# A minibinder against an eL8-family ribosomal protein, variant by variant

We begin with the surface that the binder covered: a patch of helix, strand and loop, where acidic side chains lay among hydrophobic ones. It belonged to our target, a bacterial ribosomal protein eL8/eL30/eS12/Gadd45 domain-containing protein.

The target: MMGNQRISALRILGLAKRAGAVAAGTGSVRRAIQEGEALLILMAEDASSVQMNKIRNTNDDESIPRVTLGDRATLGSALGMAELSAVAVTRSSFADRLVEELLGSQGGCSTNALEA

The starting minibinder, 79 residues long: SEDAELPEEQSRELVEEQARRFERAGQSPERVAVLRSLLEKGLTLRRMAAAKAQFPDDENYSILMDYFISRHRHELAAQ

Predicted complex (target, then binder):
Amino acid sequence: MMGNQRISALRILGLAKRAGAVAAGTGSVRRAIQEGEALLILMAEDASSVQMNKIRNTNDDESIPRVTLGDRATLGSALGMAELSAVAVTRSSFADRLVEELLGSQGGCSTNALEA
Amino acid sequence: SEDAELPEEQSRELVEEQARRFERAGQSPERVAVLRSLLEKGLTLRRMAAAKAQFPDDENYSILMDYFISRHRHELAAQ
Repeated sequence: MMGNQRISALRILGLAKRAGAVAAGTGSVRRAIQEGEALLILMAEDASSVQMNKIRNTNDDESIPRVTLGDRATLGSALGMAELSAVAVTRSSFADRLVEELLGSQGGCSTNALEA
Repeated sequence: SEDAELPEEQSRELVEEQARRFERAGQSPERVAVLRSLLEKGLTLRRMAAAKAQFPDDENYSILMDYFISRHRHELAAQ
């Protein structure tokens, strides 16, 4: 069963997309890495080795953390898009929140500001 | 450069925030203490990389250190 942390992370990712704080898709992720805007890379667990290698070769010094979140269908659905192999988060407030959620932080997640 | 250094007060705030994240992620006091020791030596990319290397097999520590380094890499490199 997928943990509650993954469901909450996908919701936060959807909010980040609406705020213009994501680069969606392998090409956009690579551009965000090259331009120094990518803070966190989320890979689909079923991304092909070709797609993974494209991201790895662009992030060749491994300076930007890369974690797995869902499959391609799940990542695409969270962003209101077709299947996606990779997403980059480009704003620190959303990246901070996602890291906390993915590492199992029990800190209070309030959505009050997000409802506004 | 990797030797570029953030101002002490800004470094203090960033290290304290990251230390709280280590604690919420269940990291041991030893790992939290390593992060806090960066304040004594100054916050640089070189020193953060050395701190990450102290516990290479701890996945949560590595992810948190990578995130911390990524947050500041461009600011430090620009100095």

Every structure and outcome here came from prediction, and no affinity was measured. A script chose the binder mutations, and each variant was built from, and compared with, the running best.

## 1. Positions 66 and 67

The first variant changed aspartate 66 to asparagine and tyrosine 67 to isoleucine, both in the binder's fourth helix. The starting design had no reliable placement on the target, so their original partners were unknown.

It ranked lower. Its placement was also uncertain, and contacts could not tell us whether the missing charge or the missing ring mattered.

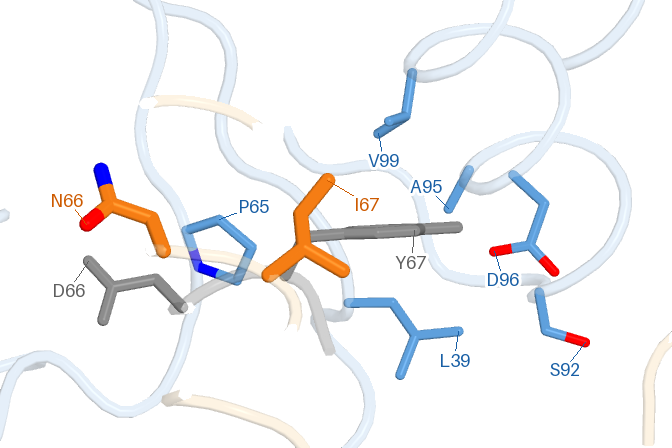
Tyrosine 67 to isoleucine and aspartate 66 to asparagine, with old side chains gray, new ones orange, and target residues, including Leu39, Pro65 and Asp96, blue. These views use one predicted model apiece and draw its polar contacts as dashes; only those that persist from model to model count as bonds in the text.

## 2. Positions 60 and 67

In the same helix, still without known partners, came asparagine 60 to glutamine and tyrosine 67 to asparagine.

The result was a predicted loss. No dependable pose emerged to explain it, although a small amide may have been a poor substitute for an aromatic ring.

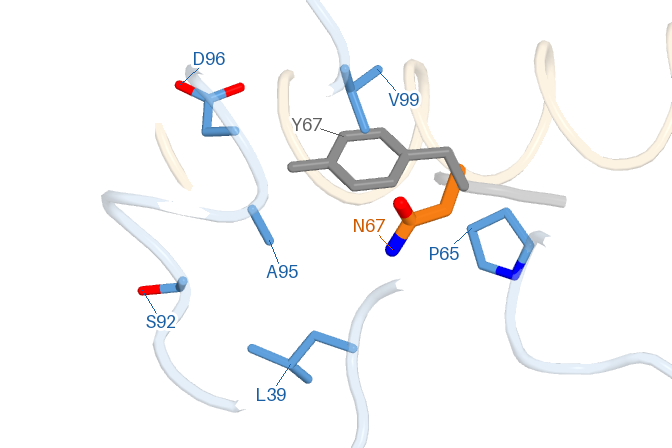
Tyrosine 67 to asparagine, with target residues including Leu39, Asp96 and Val99.

## 3. Positions 66 and 67 again

Aspartate 66 to tryptophan and tyrosine 67 to leucine made this stretch more hydrophobic. Neither original residue had contacts we could assign.

This variant ranked lower, leaving the start as the running best. The pose stayed unresolved, but the losses so far all removed binder Tyr67, which suggested that it was useful.

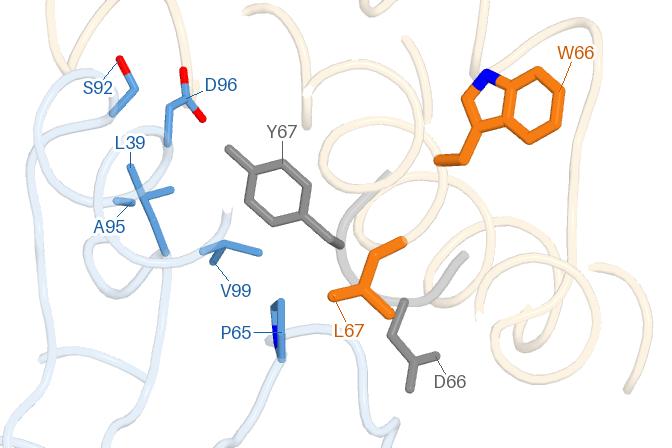
Tyrosine 67 to leucine and aspartate 66 to tryptophan, with target residues including Leu39, Pro65 and Val99.

## 4. Position 49

Next came a single mutation in the third helix, alanine 49 to arginine. What the alanine touched, if anything, was unknown.

A predicted gain made this the running best. The binder now had a credible pose, yet its Arg49 made no lasting contact with the target. A long, charged side chain may have helped indirectly, through the binder's fold or its overall charge; the contacts did not explain it.

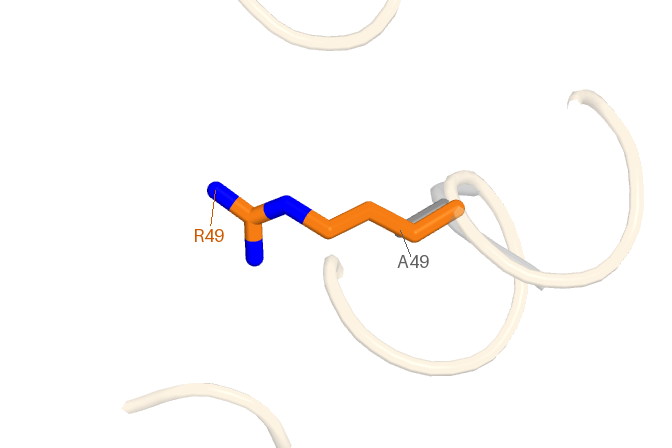
Alanine 49 to arginine, with the old binder laid onto the new pose and no target residue near enough to draw.

## 5. Positions 27 and 35

This variant combined glutamine 27 to phenylalanine, in a loop, with leucine 35 to valine, in the second helix. The glutamine had grazed target Gly108, while the leucine had no regular partner on the target.

It ranked far higher, and both mutations were carried forward. Neither new side chain held on to the target, but the pose shifted. Binder Arg21 replaced binder Leu14 against target Asp96 and formed a salt bridge there. An arginine suited that carboxylate better than a leucine, which plausibly outweighed the approach of binder Glu17 to the same negative charge. We could not tell which mutation caused the shift.

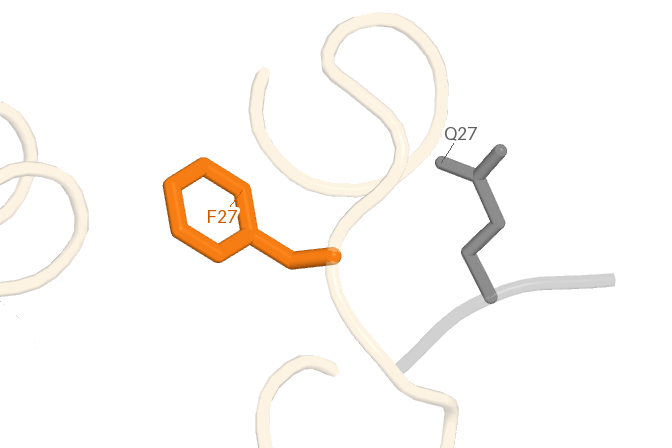
Glutamine 27 to phenylalanine, with the old binder laid onto the new pose and no target residue within drawing range.

## 6. Positions 25 and 47

Here the mutations were alanine 25 to asparagine, in the first helix, and arginine 47 to asparagine, in the third. The alanine had rested against target Gly104; the arginine had no persistent target contact.

The pair brought a predicted gain and joined the running best. Binder Asn25 hydrogen-bonded to target Glu100 and lay against both it and Leu103, while binder Asn47 stayed out of the interface. Binder Asn60 and Leu64 also settled against target Leu103 and Val99, respectively. An amide donating a hydrogen bond to a carboxylate offered a likely explanation, though the mutations were not tested separately.

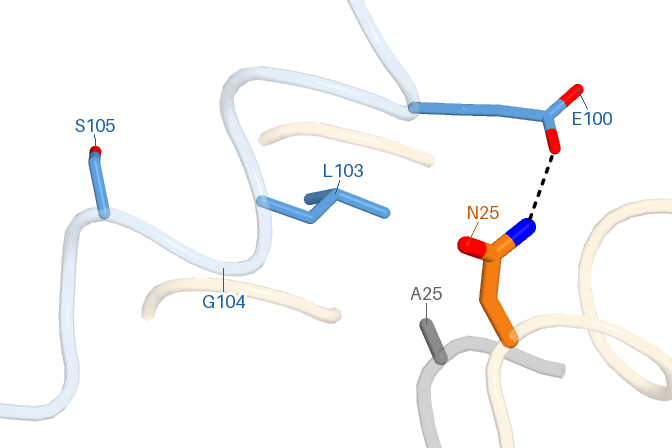
Alanine 25 to asparagine, with target Glu100, Leu103, Gly104 and Ser105.

## 7. Positions 25 and 73

Asparagine 25 to lysine was paired with arginine 73 to phenylalanine. The asparagine had engaged target Glu100 and Leu103. The arginine, in the fourth helix, had lain along target Glu62, forming a salt bridge and a hydrogen bond to its backbone.

The predicted loss was large. In a shifted pose, binder Lys25 bonded to the backbone of target Glu100 and Leu103, and Phe73 only brushed target Gly36. Binder Arg21 and Asn60 lost packing too. A neutral ring could not replace the charge pairing, which probably contributed.

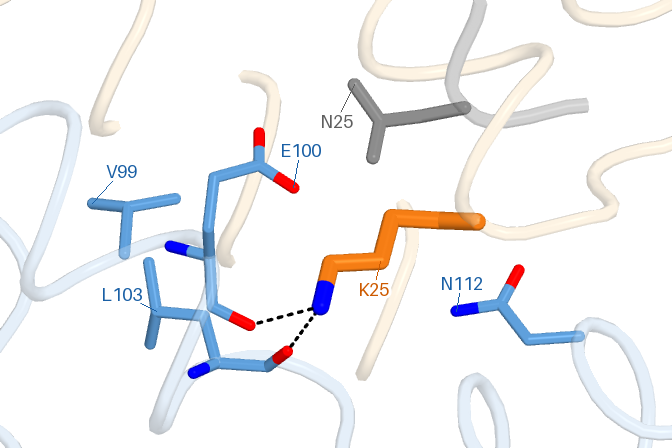
Asparagine 25 to lysine, with target Val99, Glu100, Leu103 and Asn112.

## 8. Positions 21 and 66

Now consider arginine 21 to alanine, with aspartate 66 to asparagine. From the first helix, the arginine had packed against target Asp96 and Glu100 and formed salt bridges with both. The aspartate had leaned on target Pro65.

This design ranked far lower. The alanine scarcely reached target Glu100, binder Asn25 lost its hold on that residue, and binder Leu64 left target Val99. The new asparagine bonded to the backbone of target Leu114, and binder Arg73 gained a salt bridge to target Asp61, but these apparently could not make up for the first helix's lost contacts.

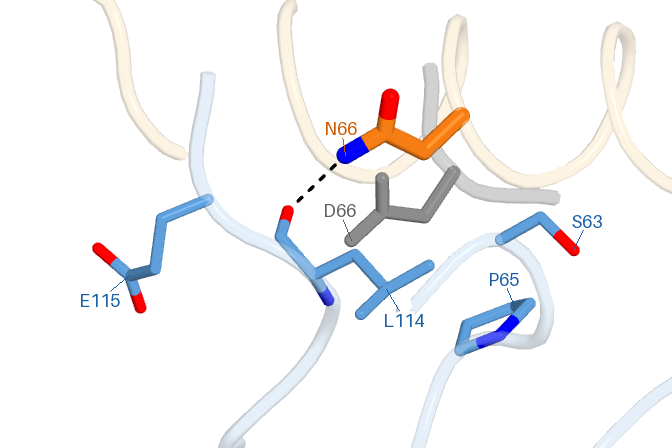
Aspartate 66 to asparagine, with target Ser63, Pro65, Leu114 and Glu115.

## 9. Positions 67 and 69

The fourth helix received tyrosine 67 to arginine and isoleucine 69 to proline. In the running best, the tyrosine nestled among target Leu39, Pro65, Ala95, Asp96 and Val99, hydrogen-bonding to the side chain and backbone of Asp96. The isoleucine only skimmed target Glu62 and Ser63.

A large predicted loss followed, and the binder could no longer be placed reliably. Either mutation might have done it: arginine brought charge to a largely hydrophobic site, and proline lacked the backbone hydrogen that a helix needs.

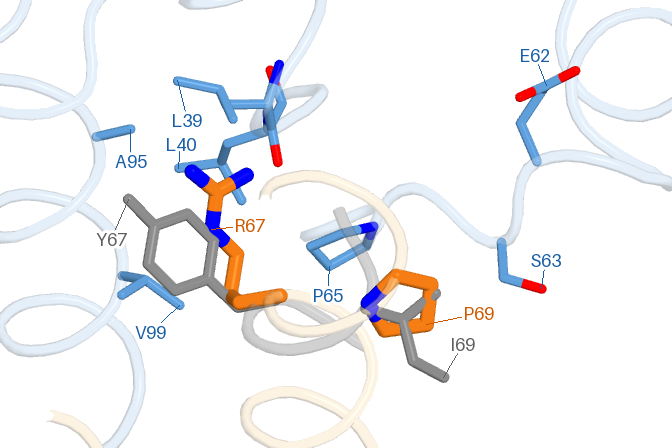
Tyrosine 67 to arginine and isoleucine 69 to proline, laid onto the earlier design's pose, with target residues including Leu39, Glu62 and Pro65.

## 10. Positions 59 and 67

Glutamate 59 to glutamine accompanied tyrosine 67 to isoleucine. The glutamate, early in the fourth helix, had lightly touched target Gln106, while the tyrosine filled the site between target Leu39 and Asp96.

The variant ranked far lower and had no trustworthy pose. Since the glutamate made so little contact, the tyrosine was the likelier cause. Hydrophobicity alone seemed insufficient without the ring's reach and its hydroxyl.

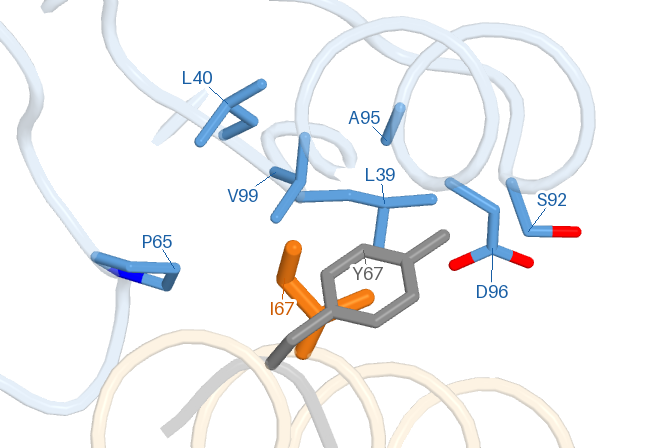
Tyrosine 67 to isoleucine, with target residues including Leu39, Pro65, Asp96 and Val99.

## 11. Position 60

Asparagine 60 to valine came alone, at a fourth-helix position that had packed against target Leu103.

It produced a large predicted loss. The valine met target Gln106 instead. Binder Asn25 traded target Glu100 for Gly104, binder Phe27 reached target Gly107, and binder Arg21 lost its packing on target Asp96. A branched, nonpolar side chain seemingly altered how the binder sat, with effects extending to the first helix.

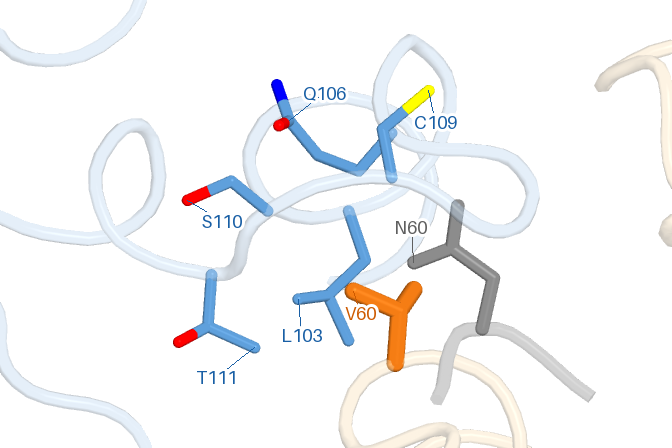
Asparagine 60 to valine, with target residues including Leu103 and Gln106.

## 12. Positions 59 and 73

Then came glutamate 59 to aspartate and arginine 73 to phenylalanine. The glutamate had just reached target Gln106, and the arginine had paired with target Glu62.

The combination ranked far lower. Neither replacement kept a stable target contact, and the remaining contacts were unchanged. That pointed toward the lost arginine interactions, though the shorter acid could have contributed.

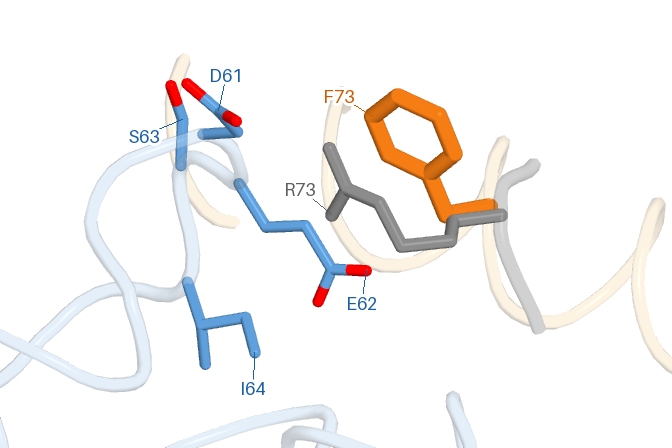
Arginine 73 to phenylalanine, with target Asp61, Glu62, Ser63 and Ile64.

## 13. Positions 67 and 70

Tyrosine 67 to valine and serine 70 to leucine lay about a helical turn apart. Both original residues had touched target Leu39, the tyrosine from its site beside Asp96. The serine also bonded to the Leu39 backbone and sat against target Ile64.

Here the predicted loss was large, with no reliable pose. Valine was probably too short to fill the tyrosine's place, while leucine removed a hydroxyl and may have crowded a close approach.

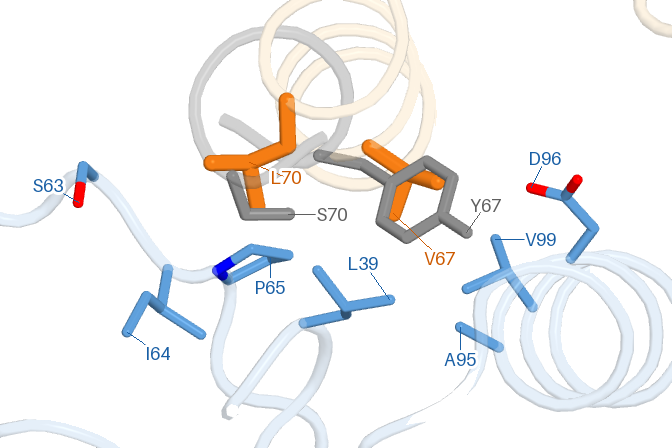
Tyrosine 67 to valine and serine 70 to leucine, with target residues including Leu39, Ile64 and Asp96.

## 14. Positions 21 and 74

This variant carried arginine 21 to asparagine and histidine 74 to glutamine. The arginine had bridged target Asp96 and Glu100; the histidine, in the fourth helix, had rested on target Glu37 and Leu39.

It ranked lower. The glutamine stayed against target Leu39 and added hydrogen bonds to the backbones of target Glu37 and Thr90. However, binder Asn21 found no steady partner, and binder Asn25 and Leu64 let go of target Glu100 and Val99. As with alanine at position 21, a shorter, neutral side chain appeared to cost other contacts as well as its own.

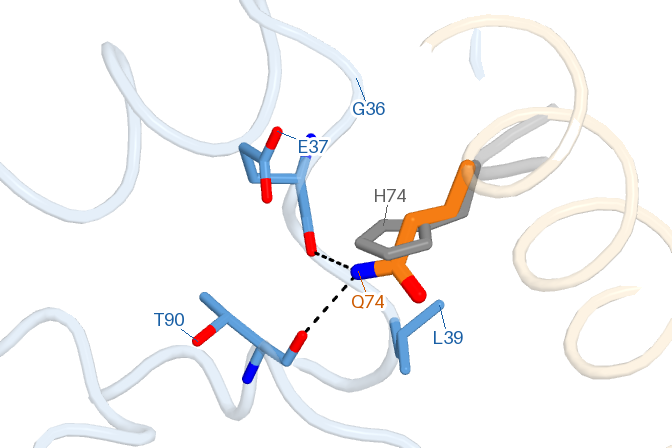
Histidine 74 to glutamine, with target Gly36, Glu37, Leu39 and Thr90.

## 15. Positions 24 and 73

Arginine 24 to histidine, in the first helix, came with arginine 73 to histidine. The arginines had formed salt bridges with target Glu100 and Glu62, respectively.

The outcome was a large predicted loss. The histidines merely grazed target Glu100 and Gly36, and packing thinned around target Val99, Glu100 and Leu103, although binder Arg49 gained a salt bridge to target Asp61. Histidine, shorter and mostly uncharged, was presumably a weak partner for these acids.

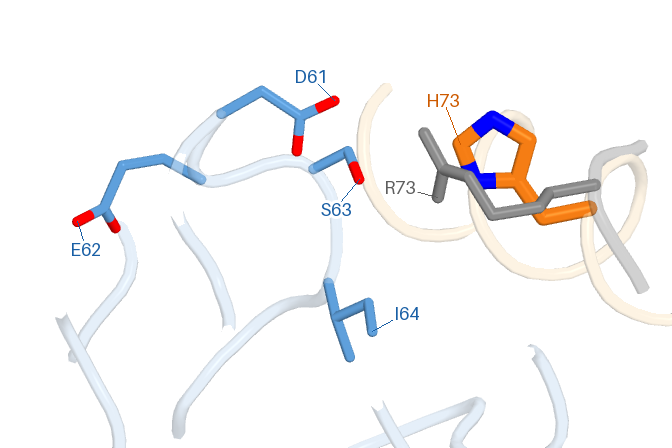
Arginine 73 to histidine, with target Asp61, Glu62, Ser63 and Ile64.

## 16. Positions 25 and 66

Asparagine 25 to tyrosine and aspartate 66 to histidine each introduced a ring. The asparagine had contacted target Glu100 and Leu103, and the aspartate target Pro65.

The variant ranked far lower. Binder Tyr25 bonded to the backbone of target Glu100 rather than its side chain, and His66 spread across target Glu62 through Pro65 and reached Ala116. Binder Arg73 and His74 gained hydrogen bonds. Yet binder Arg21 lost target Glu100, and binder Leu64 lost target Val99, suggesting that the added contacts were worth less than those displaced.

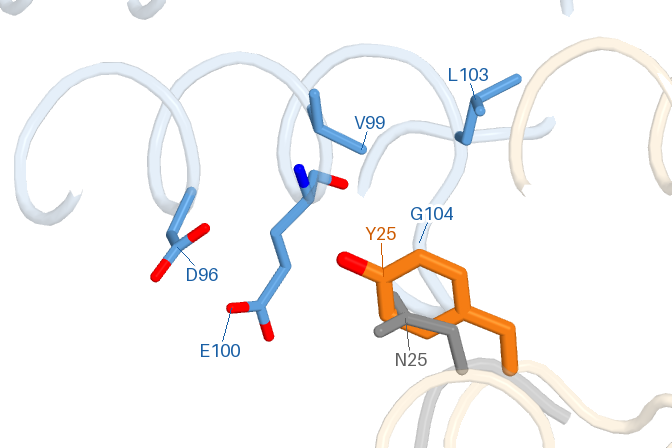
Asparagine 25 to tyrosine, with target residues including Glu100, Leu103 and Gly104.

## What the predictions favored

The overall best was variant 6, which ranked far higher than the start and had a confidently predicted interface. It carried alanine 49 to arginine, glutamine 27 to phenylalanine, leucine 35 to valine, alanine 25 to asparagine and arginine 47 to asparagine.

Its sequence: SEDAELPEEQSRELVEEQARRFERNGFSPERVAVVRSLLEKGLTLRNMRAAKAQFPDDENYSILMDYFISRHRHELAAQ

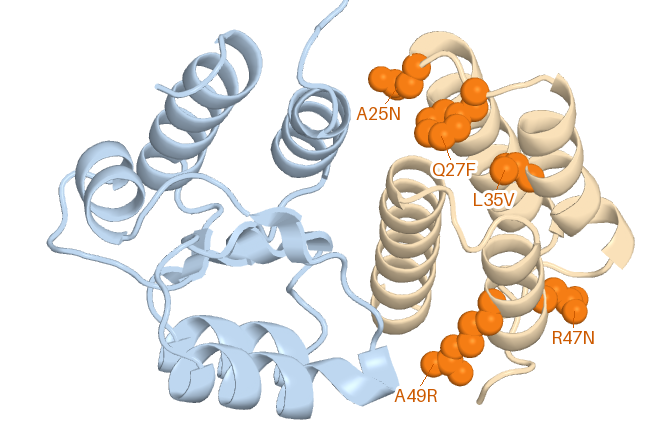
The whole final complex, with the target pale blue, the binder pale orange, and side chains that differ from the start as orange spheres.

So what did this target want? On the binder's first helix, the predictions favored long, positive side chains: Arg21 facing target Asp96 and Glu100, and Arg24 facing Glu100, with the compact amide of binder Asn25 alongside.

On the fourth helix, they favored tyrosine at 67, its ring among the target's hydrophobic residues, with hydrogen bonds to target Asp96. Binder Asn60, Ile63 and Leu64 covered target Leu103, while the small, polar Ser70 and the ring of His74 met target Leu39. Binder Arg71 and Arg73 paired with target Asp96 and Glu62, respectively. Changes away from the interface also helped, apparently indirectly.

Most mutations came in pairs, so individual preferences remained inferences, and binder positions 63, 64 and 71 were never varied. With that caution, the predictions favored avoiding valine at 60, any tested replacement of Tyr67, neutral residues in place of the interface arginines, proline within the fourth helix, and extra bulk at 25, 66 or 70, even where it made new contacts.